# Shaping a nanobody against the sigma factor-binding protein Crl

This site on Crl, from Candidatus Hamiltonella defensa, poses a problem of mixed chemistry. Its helices and strands set aromatic and aliphatic side chains beside glutamines and glutamates, so a binder has to cover greasy surface without stranding polar groups away from water.

Target sequence, possibly one domain of the protein: MPLINAHPKCKLMKCFAALGPYLRESQCQKDYFFFDCLAVCVDIKFALEKRQFWGWWLELRPEDKCFIYTYQFGLYTQDEQWMVKKIKAADIQQKLETTFIDFYERLNEMLASIDCEL

Starting nanobody: EVQLVESGGGLVKPGGSLRLSCAASGFIFSLIGLAWFRQAPGKEREFVSAISSGGDTYYADSVKGRFTISRDNAKNSLYLQMNSLRAEDTAVYYCARLNLNLEILEEENYAYWGQGTLVTVSS

Here is the predicted structure of the unmutated complex.
């Protein structure tokens, strides 16, 4: 039985939203869930709508009895779009790793509780 | 705290074999790519082999066909099986952890390193 039929989207959305402030509901679809984290502001001197952030995003899709994912670290631009970009600062890299690993652990535990895996 | 501890180094004759181990702690082992580097006396540290979180393996040309990298996620351990050893394989071998989401073949993308284990290939 397809995973999405066993777990209605609205119930899954509630569980995903409980994992932290990362679920972007407006970018989610019937078989596609989107998470991101704007972790480190590049320059707080810019106006709010022009600020960019180092962070990560993760795309999650149901596949039969499991979920598959992809993720990237990068830059969230003032155009409200993610761009793959190499992080060169060690403290920024470490902060992204810390927030991503914390999220990944919570996601993996939640999926395991419904007999799924990443 | 991230820790990487190498073991298994020693003295071996040319043509012999050794198996290096790296015990890891302080991170989610299965999510992380890992590599072996080595540094011979008087030389720059060089890439030996890497294995991604998904199990894809990479080898320097000088060791292809002789060395086999593997990982055991249940034991949080990285291994390097070294066969047909040569005098030029003499070096200190280091276990290294790849920073997330960076290119696995670039030494600059490894921020965490073990203390090293010495391998000497000599008659």
């Amino acid at each position: 039985m397809p995973l999405i039929n066993a777990h209605p989207k609205c119930k899954l959305m509630k569980c995903f939203a409980a994992l932290g402030p990362y679920l972007r509901e407006s970018q989610c679809q019937k078989d596609y869930f989107f998470f991101d984290c704007l972790a480190v502001c590049v320059d707080i001197k810019f106006a709010l709508e022009k600020r960019q952030f180092w962070g990560w995003w993760l795309e999650l899709r149901p596949e039969d009895k499991c979920f598959i994912y992809t993720y990237q670290f990068g830059l969230y631009t003032q155009d409200e779009q993610w761009m793959v970009k190499k992080i060169k600062a060690a403290d920024i890299q470490q902060k992204l790793e810390t927030t991503f690993i914390d999220f990944y652990e919570r996601l993996n535990e939640m999926l395991a509780s419904i007999d799924c895996e990443l | 705290e991230v820790q990487l501890v190498e073991s298994g180094g020693g003295l071996v004759k040319p043509g012999g074999s050794l198996r290096l181990s790296c015990a890891a702690s302080g991170f989610i082992f299965s999510l992380i790519g890992l590599a072996w580097f080595r540094q011979a006396p008087g030389k720059e540290r060089e890439f030996v082999s890497a294995i991604s979180s998904g199990g894809d393996t990479y080898y320097a040309d000088s060791v292809k066909g002789r060395f086999t990298i593997s990982r055991d996620n249940a034991k949080n351990s990285l291994y390097l099986q070294m066969n047909s050893l040569r005098a030029e394989d003499t070096a200190v071998y280091y276990c290294a952890r790849l920073n997330l989401n960076l290119e696995i073949l670039e030494e600059e993308n490894y921020a965490y390193w073990g203390q090293g284990t010495l391998v000497t290939v000599s008659s």

All structures, and all verdicts on whether a swap strengthened, weakened or preserved binding, came from computation rather than measurement. Each variant was built on the current lead, the best design up to that point. Residues are numbered sequentially along each chain, not by an antibody scheme.

## 1. L31I + N99K + N101T

This variant was disfavored by the calculation relative to the starting design. In the binder, L31 of CDR1 had rested against target F100 and Y104, and N101 of CDR3 against the target strand Y71–F73. Isoleucine and threonine both branch next to the backbone, which may have fitted these surfaces poorly, but the variant could not be placed reliably.

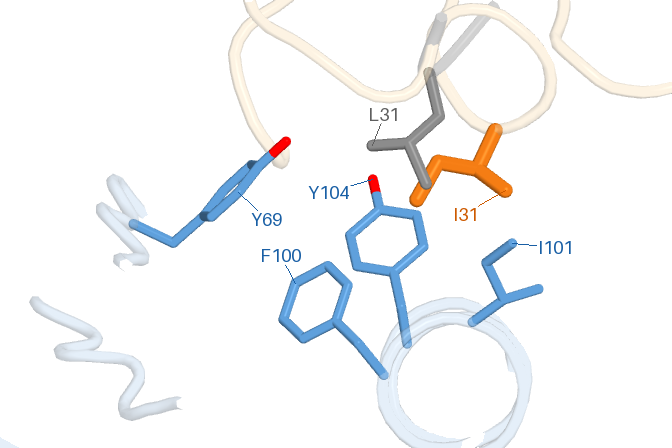
L31I near target Y69, F100, I101 and Y104, with the old side chain gray, the new one orange and target residues blue. Dashes in these pictures mark polar contacts in a single prediction; the discussion ignores those that don't recur across predictions.

## 2. L100Y + N101E + L102Y

Predicted affinity was lower with these CDR3 swaps. Binder L100 had nestled against target F73, E97 and I101 while its backbone hydrogen-bonded to Q93 and E97. The new contacts were uncertain, though a tyrosine may have crowded that spot, and glutamate added negative charge to an already acidic neighborhood.

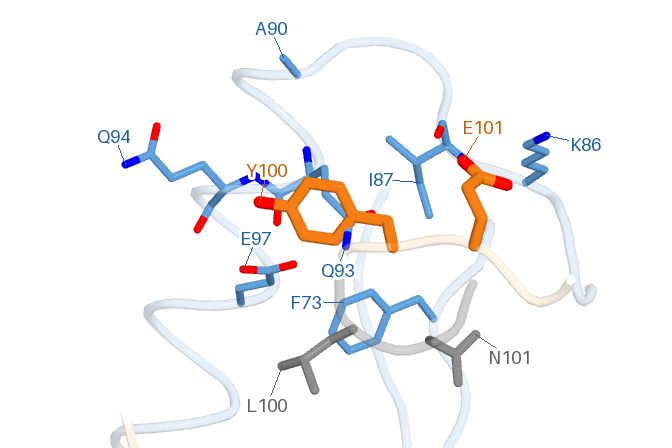
L100Y and N101E overlaid on the earlier design's pose, with target F73, K86, Q93 and E97.

## 3. N99H + N101H + Y112N

These swaps were predicted to be harmless but brought no gain, so the starting design remained the current lead. Binder N99 had only grazed target Q93 and E97, as Y112 had target Q94. Histidine may have stood in for binder N101 because it is also flat and polar, although no dependable structure supported this.

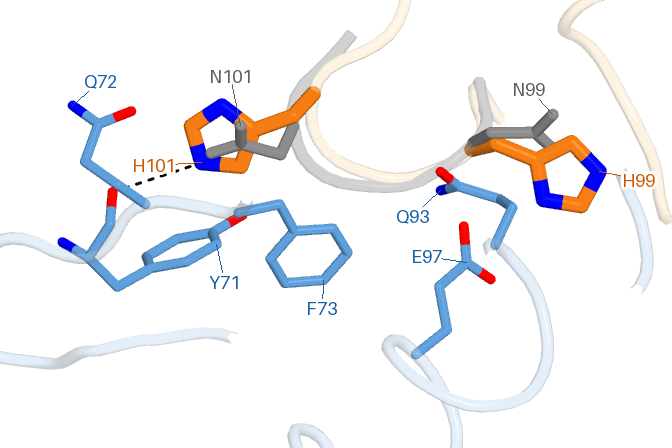
N101H and N99H beside target Y71, Q72, F73, Q93 and E97.

## 4. L31V + N99R + N101Y

The calculation disfavored this combination. Valine is shorter than the binder leucine that had reached target F100 and Y104, while arginine and tyrosine both enlarged CDR3. Lost nonpolar contact and crowding were both plausible, and the modelled complex was too uncertain to separate them.

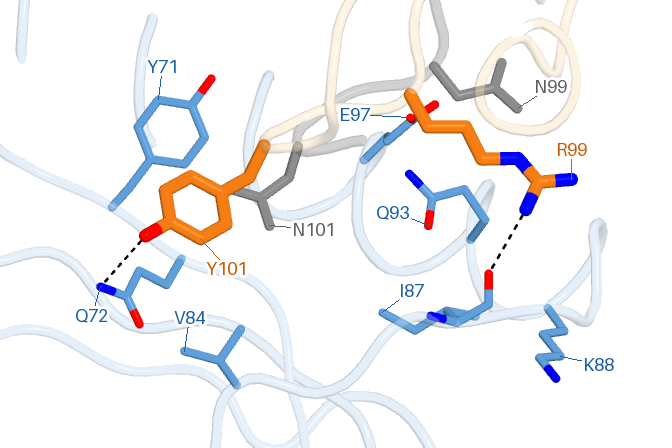
N101Y and N99R with target Y71, Q72, V84, Q93 and E97.

## 5. L102I + E108D + Y112A

Together these swaps were predicted to be harmful. Binder E108 had formed a salt bridge with target K86, whereas binder L102 and Y112 made only glancing contact. Aspartate keeps the charge but is one carbon shorter, so it may have fallen short of the lysine. The variant's own contacts were unresolved.

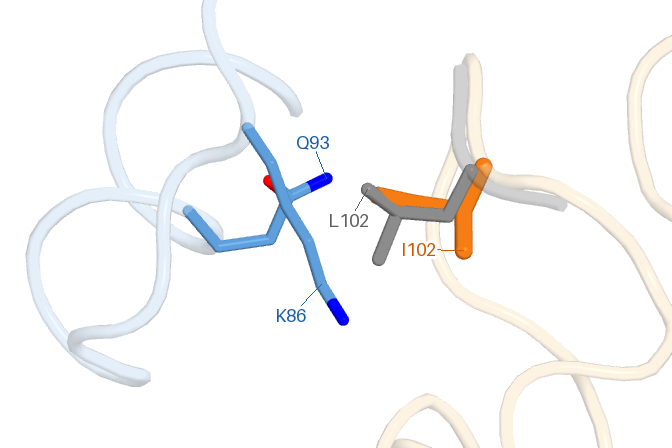
L102I beside target K86 and Q93.

## 6. L31Y + L100S + N109V

This variant had lower predicted affinity than the current lead. Serine removed most of the hydrocarbon that binder L100 had laid against target F73 and I101, a likely cost. Without a trustworthy placement, however, the larger ring at binder position 31 and the valine at 109, previously in light contact with target K86, could not be cleared of blame.

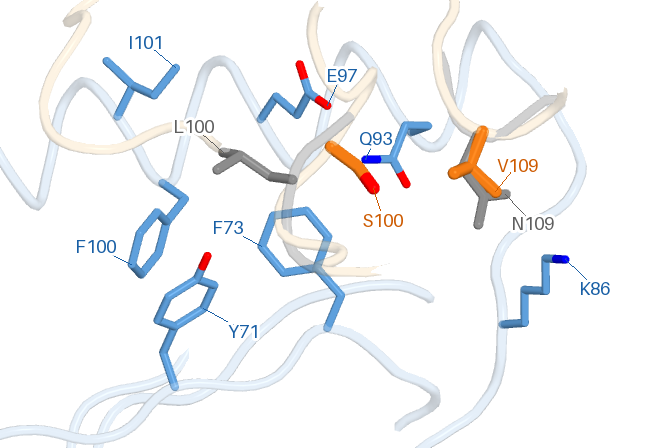
L100S and N109V superimposed on the earlier pose, with target F73, K86, E97 and I101.

## 7. I28R + L31Y + R97N

The set was disfavored by the calculation. Binder I28 had leaned on target I101 and E105, and binder R97 had made a salt bridge with target E97. Asparagine cannot supply that charge. An arginine at 28 might in principle pair with target E105, but no reliable complex emerged to show it.

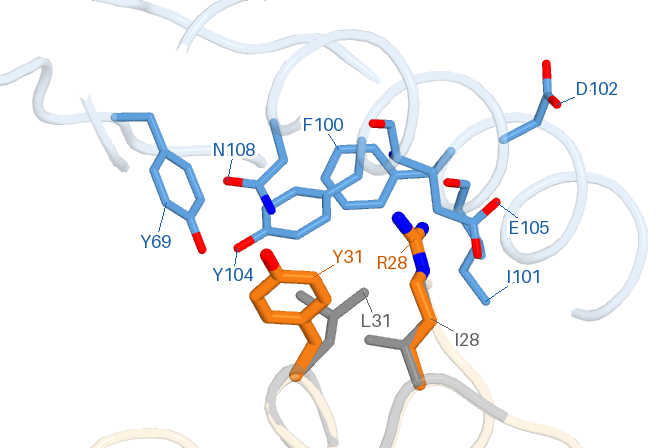
L31Y and I28R laid onto the earlier pose, with target F100, I101, Y104 and E105.

## 8. L31F + R97K + L100I

Predicted affinity fell. Each swap preserved a broad chemical class: nonpolar where the binder had met target F100 and Y104, positive where it had met E97, and aliphatic where it had met F73. The new geometry was unclear, but the result suggested that shape and reach mattered in addition to class.

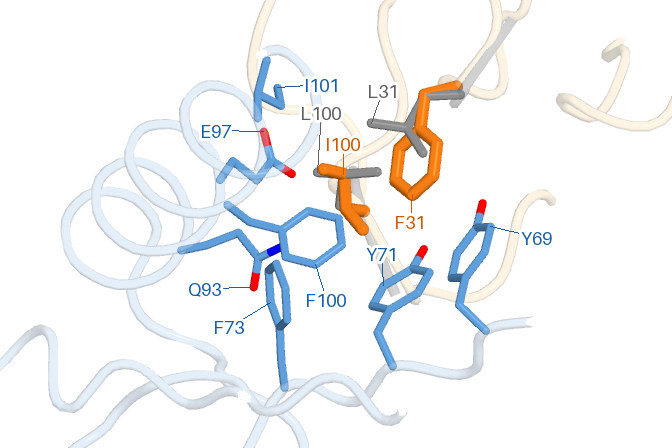
L100I and L31F among target Y71, F73, E97, F100 and I101.

## 9. N99D + L102A + E103D

This variant was favored by the calculation and became the current lead. Binder D99 settled against target Q93, although it lay near the like charge of target E97. Binder A102 gave up leucine's faint contacts, and position 103 had no lasting contact before or after.

Nearby, binder L100 gained contact with target F100, and binder N101 gained a hydrogen bond to target Q72. The loop may therefore have seated better as a whole, with no single swap earning the credit.

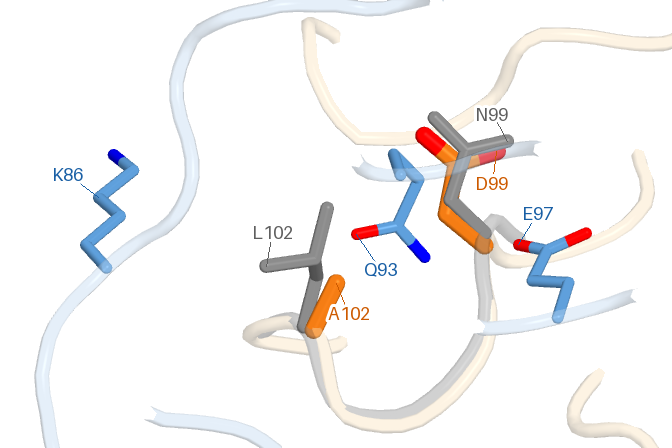
N99D and L102A near target K86, Q93 and E97.

## 10. L31F + R97F + Y112I

Predicted affinity was far lower than for the new lead. The binder lost the charge with which R97 had paired with target E97, along with Y112, which in this lead hydrogen-bonded to target Q94. Replacing polar partners with hydrocarbon may have been costly, as may the ring at 31, but the binding arrangement remained uncertain.

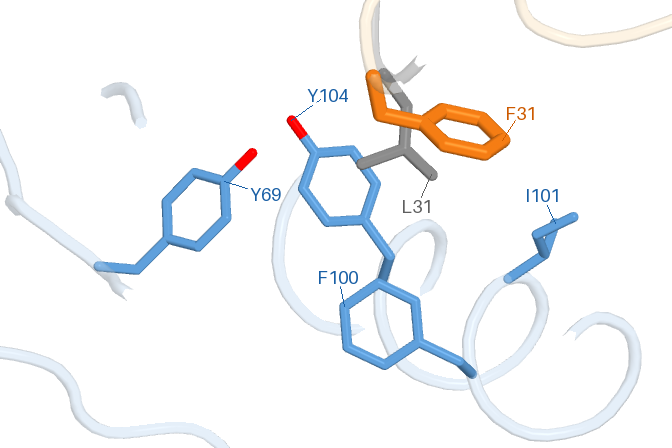
L31F overlaid on the earlier pose, with target Y69, F100, I101 and Y104.

## 11. I32F + D99N + A102S

The calculation strongly favored this variant, which became the current lead and carried D103 forward. In CDR1, I32 had made no persistent contact, whereas F32 reached target I101. Restoring binder N99 removed the negative charge beside target E97, and binder S102 lightly brushed target Q93.

Added nonpolar contact and relief of repulsion were both reasonable explanations, though neither was tested alone. The salt bridge from binder R97 to target E97 disappeared, so a large predicted gain was possible without it.

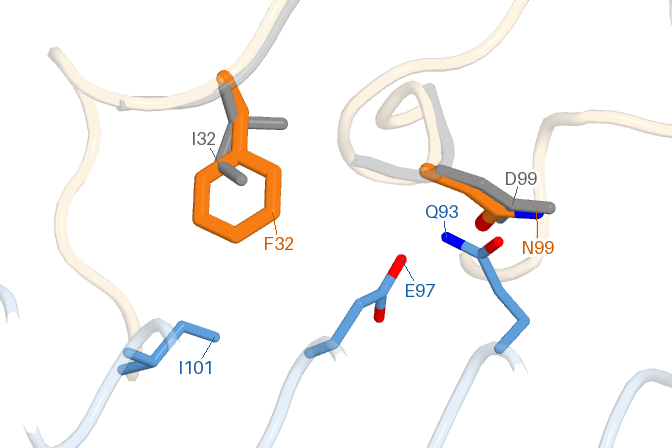
D99N and I32F with target Q93, E97 and I101.

## 12. I28Y + L31N + N99R

These swaps were predicted to be very harmful. In the current lead, binder I28 lay against target Y104 and E105, and binder L31 against target F100 and Y104. Asparagine is close to leucine in size, but its amide is costly to bury against aromatic rings. That may have contributed, although the model gave no firm view of the new contacts.

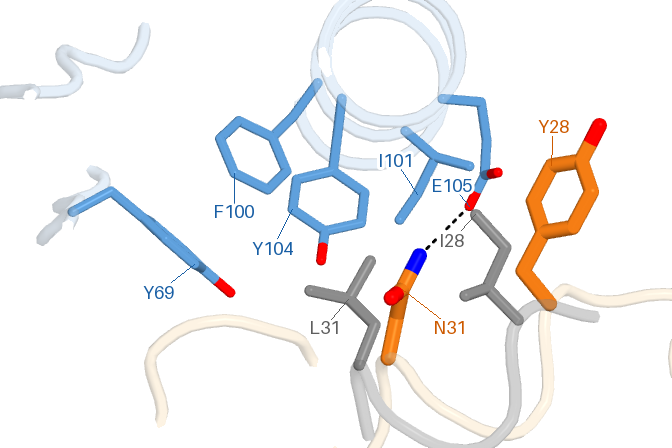
L31N and I28Y near target Y69, F100, I101, Y104 and E105.

## 13. I28M + N99R + S102L

The calculation disfavored this variant. Binder M28 kept contact with target Y104 and E105 and extended to N108. Binder R99 formed a salt bridge with target E97 and a hydrogen bond to Q94, while binder L102 rested on target Q93.

These added contacts did not explain the loss. One possibility is that holding long, flexible side chains in place and stripping them of water cost more than the contacts returned.

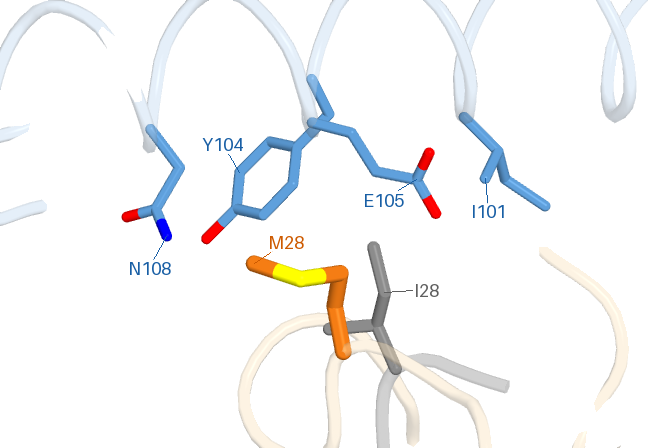
I28M beside target I101, Y104, E105 and N108.

## 14. N99K + N101Y + S102Q

Predicted affinity was lower for this trio. In the current lead, binder N101 hydrogen-bonded through its backbone to target Y71, and also bonded to target Q72 and the backbone of F73. Tyrosine still covered the strand and reached target V84, but of those bonds it kept only the one to Q72.

Binder Q102 gained a hydrogen bond to target Q93, and binder K99 hardly engaged. The lost strand bonds may have outweighed the additions.

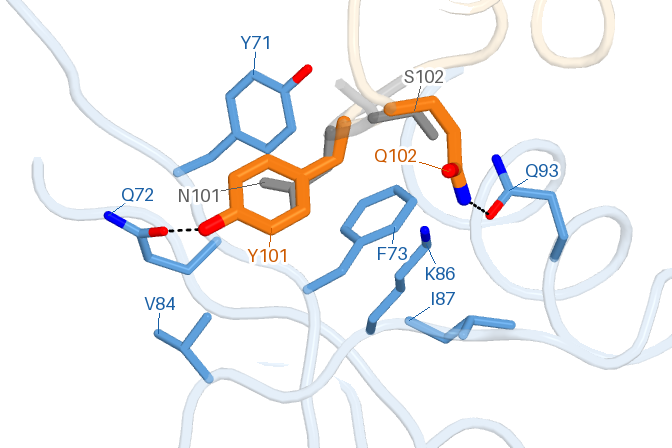
N101Y and S102Q with target Y71, Q72, F73, V84 and Q93.

## 15. N99Q + L100F + N101S

This combination was strongly disfavored by the calculation. Phenylalanine may have been too bulky for the place binder L100 occupied by target F73 and I101, and serine too short to reproduce asparagine's bonds to the target strand. Both readings rested on the lead's structure, since the variant's was unreliable.

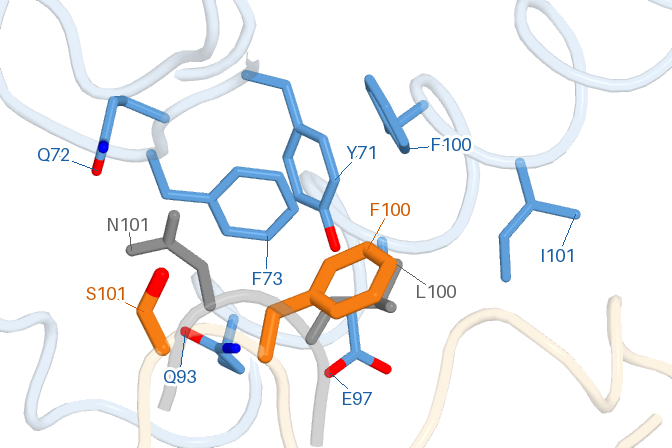
L100F and N101S among target Y71, Q72, F73, E97 and I101.

## 16. R97K + L100R + N101L

Predicted affinity dropped sharply. The swaps reversed the chemistry of neighboring binder positions, putting a charge at 100, which had faced target F73 and I101, and pure hydrocarbon at 101, which had hydrogen-bonded to the strand. This mismatch seemed a likelier cause than the change to binder R97, by now a marginal contact, though no convincing placement was obtained.

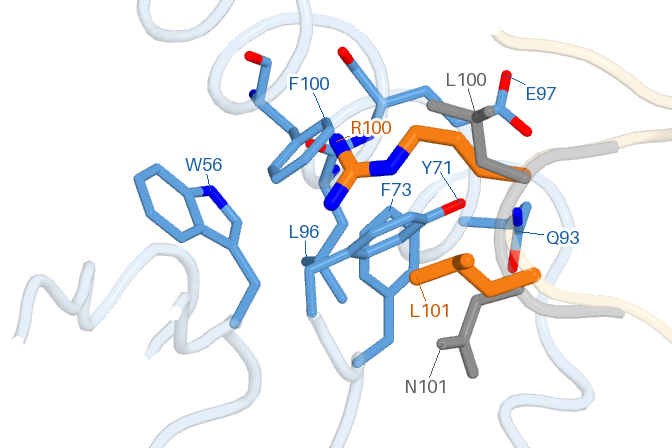
L100R and N101L superimposed on the earlier pose, with target W56, Y71, F73, E97 and F100.

## 17. N99S + N101P + S102Y

The swaps were predicted to be highly harmful. Binder P101 still touched target Y71 and F73 but made none of asparagine's hydrogen bonds. Proline lacks both a polar side chain and a backbone NH, and it constrains the loop, making it a plausible cause.

Binder S99 stayed peripheral, binder Y102 met target K86, and binder R97 regained its salt bridge with target E97. These gains did not rescue the variant.

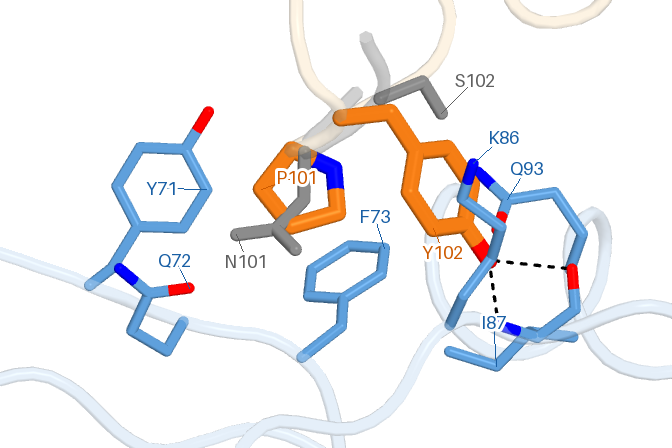
N101P and S102Y near target Y71, Q72, F73, K86 and Q93.

## 18. R97M + N99K + L100V

Predicted affinity was much lower than for the current lead. Binder R97 and N99 had only skimmed the target, so suspicion fell mainly on L100V. The shorter, branched valine may have lost reach toward target F73 and I101 or disturbed the backbone bonds to target Q93 and E97. The modelled complex was too doubtful to confirm either.

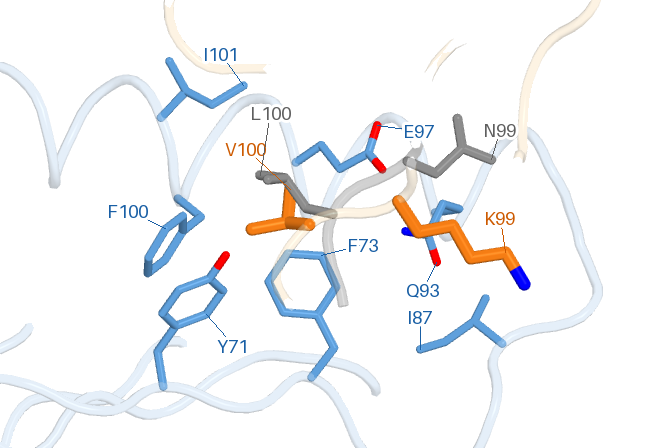
L100V and N99K with target F73, Q93, E97, F100 and I101.

## The best design and what Crl wants from a binder

Variant 11 was the best overall, differing from the start by I32F + L102S + E103D. Its predicted affinity was far higher, and its interface was modelled with moderate confidence.

Final sequence: EVQLVESGGGLVKPGGSLRLSCAASGFIFSLFGLAWFRQAPGKEREFVSAISSGGDTYYADSVKGRFTISRDNAKNSLYLQMNSLRAEDTAVYYCARLNLNSDILEEENYAYWGQGTLVTVSS

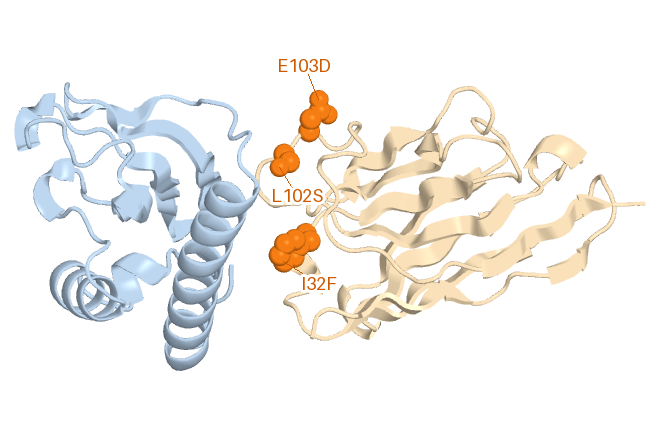
The whole final complex, with the target pale blue, the binder pale orange and the side chains that differ from the start as orange spheres.

In CDR1, the predictions favor a nonpolar patch along the target helix: I28 against target Y104 and E105, L31 against target F100 and Y104, and an aromatic F32 against target I101.

In CDR3, they favor leucine at 100, with its side chain on target F73, E97 and I101 and its backbone bonded to target Q93 and E97. Beside it they favor a compact, polar asparagine at 101 that hydrogen-bonds along the target strand Y71–F73. Histidine was tolerated there in one combination on the starting design. The best design has small, neutral, polar residues at the flanking positions 99 and 102.

The predictions argue against replacing binder L31 or L100, even conservatively, against giving up the hydrogen bonds of N101, and against lysine or arginine at 99. They also give little reason to chase a salt bridge with target E97, which was neither necessary nor sufficient for a predicted gain. Because the swaps always came in groups, each of these preferences remains an inference.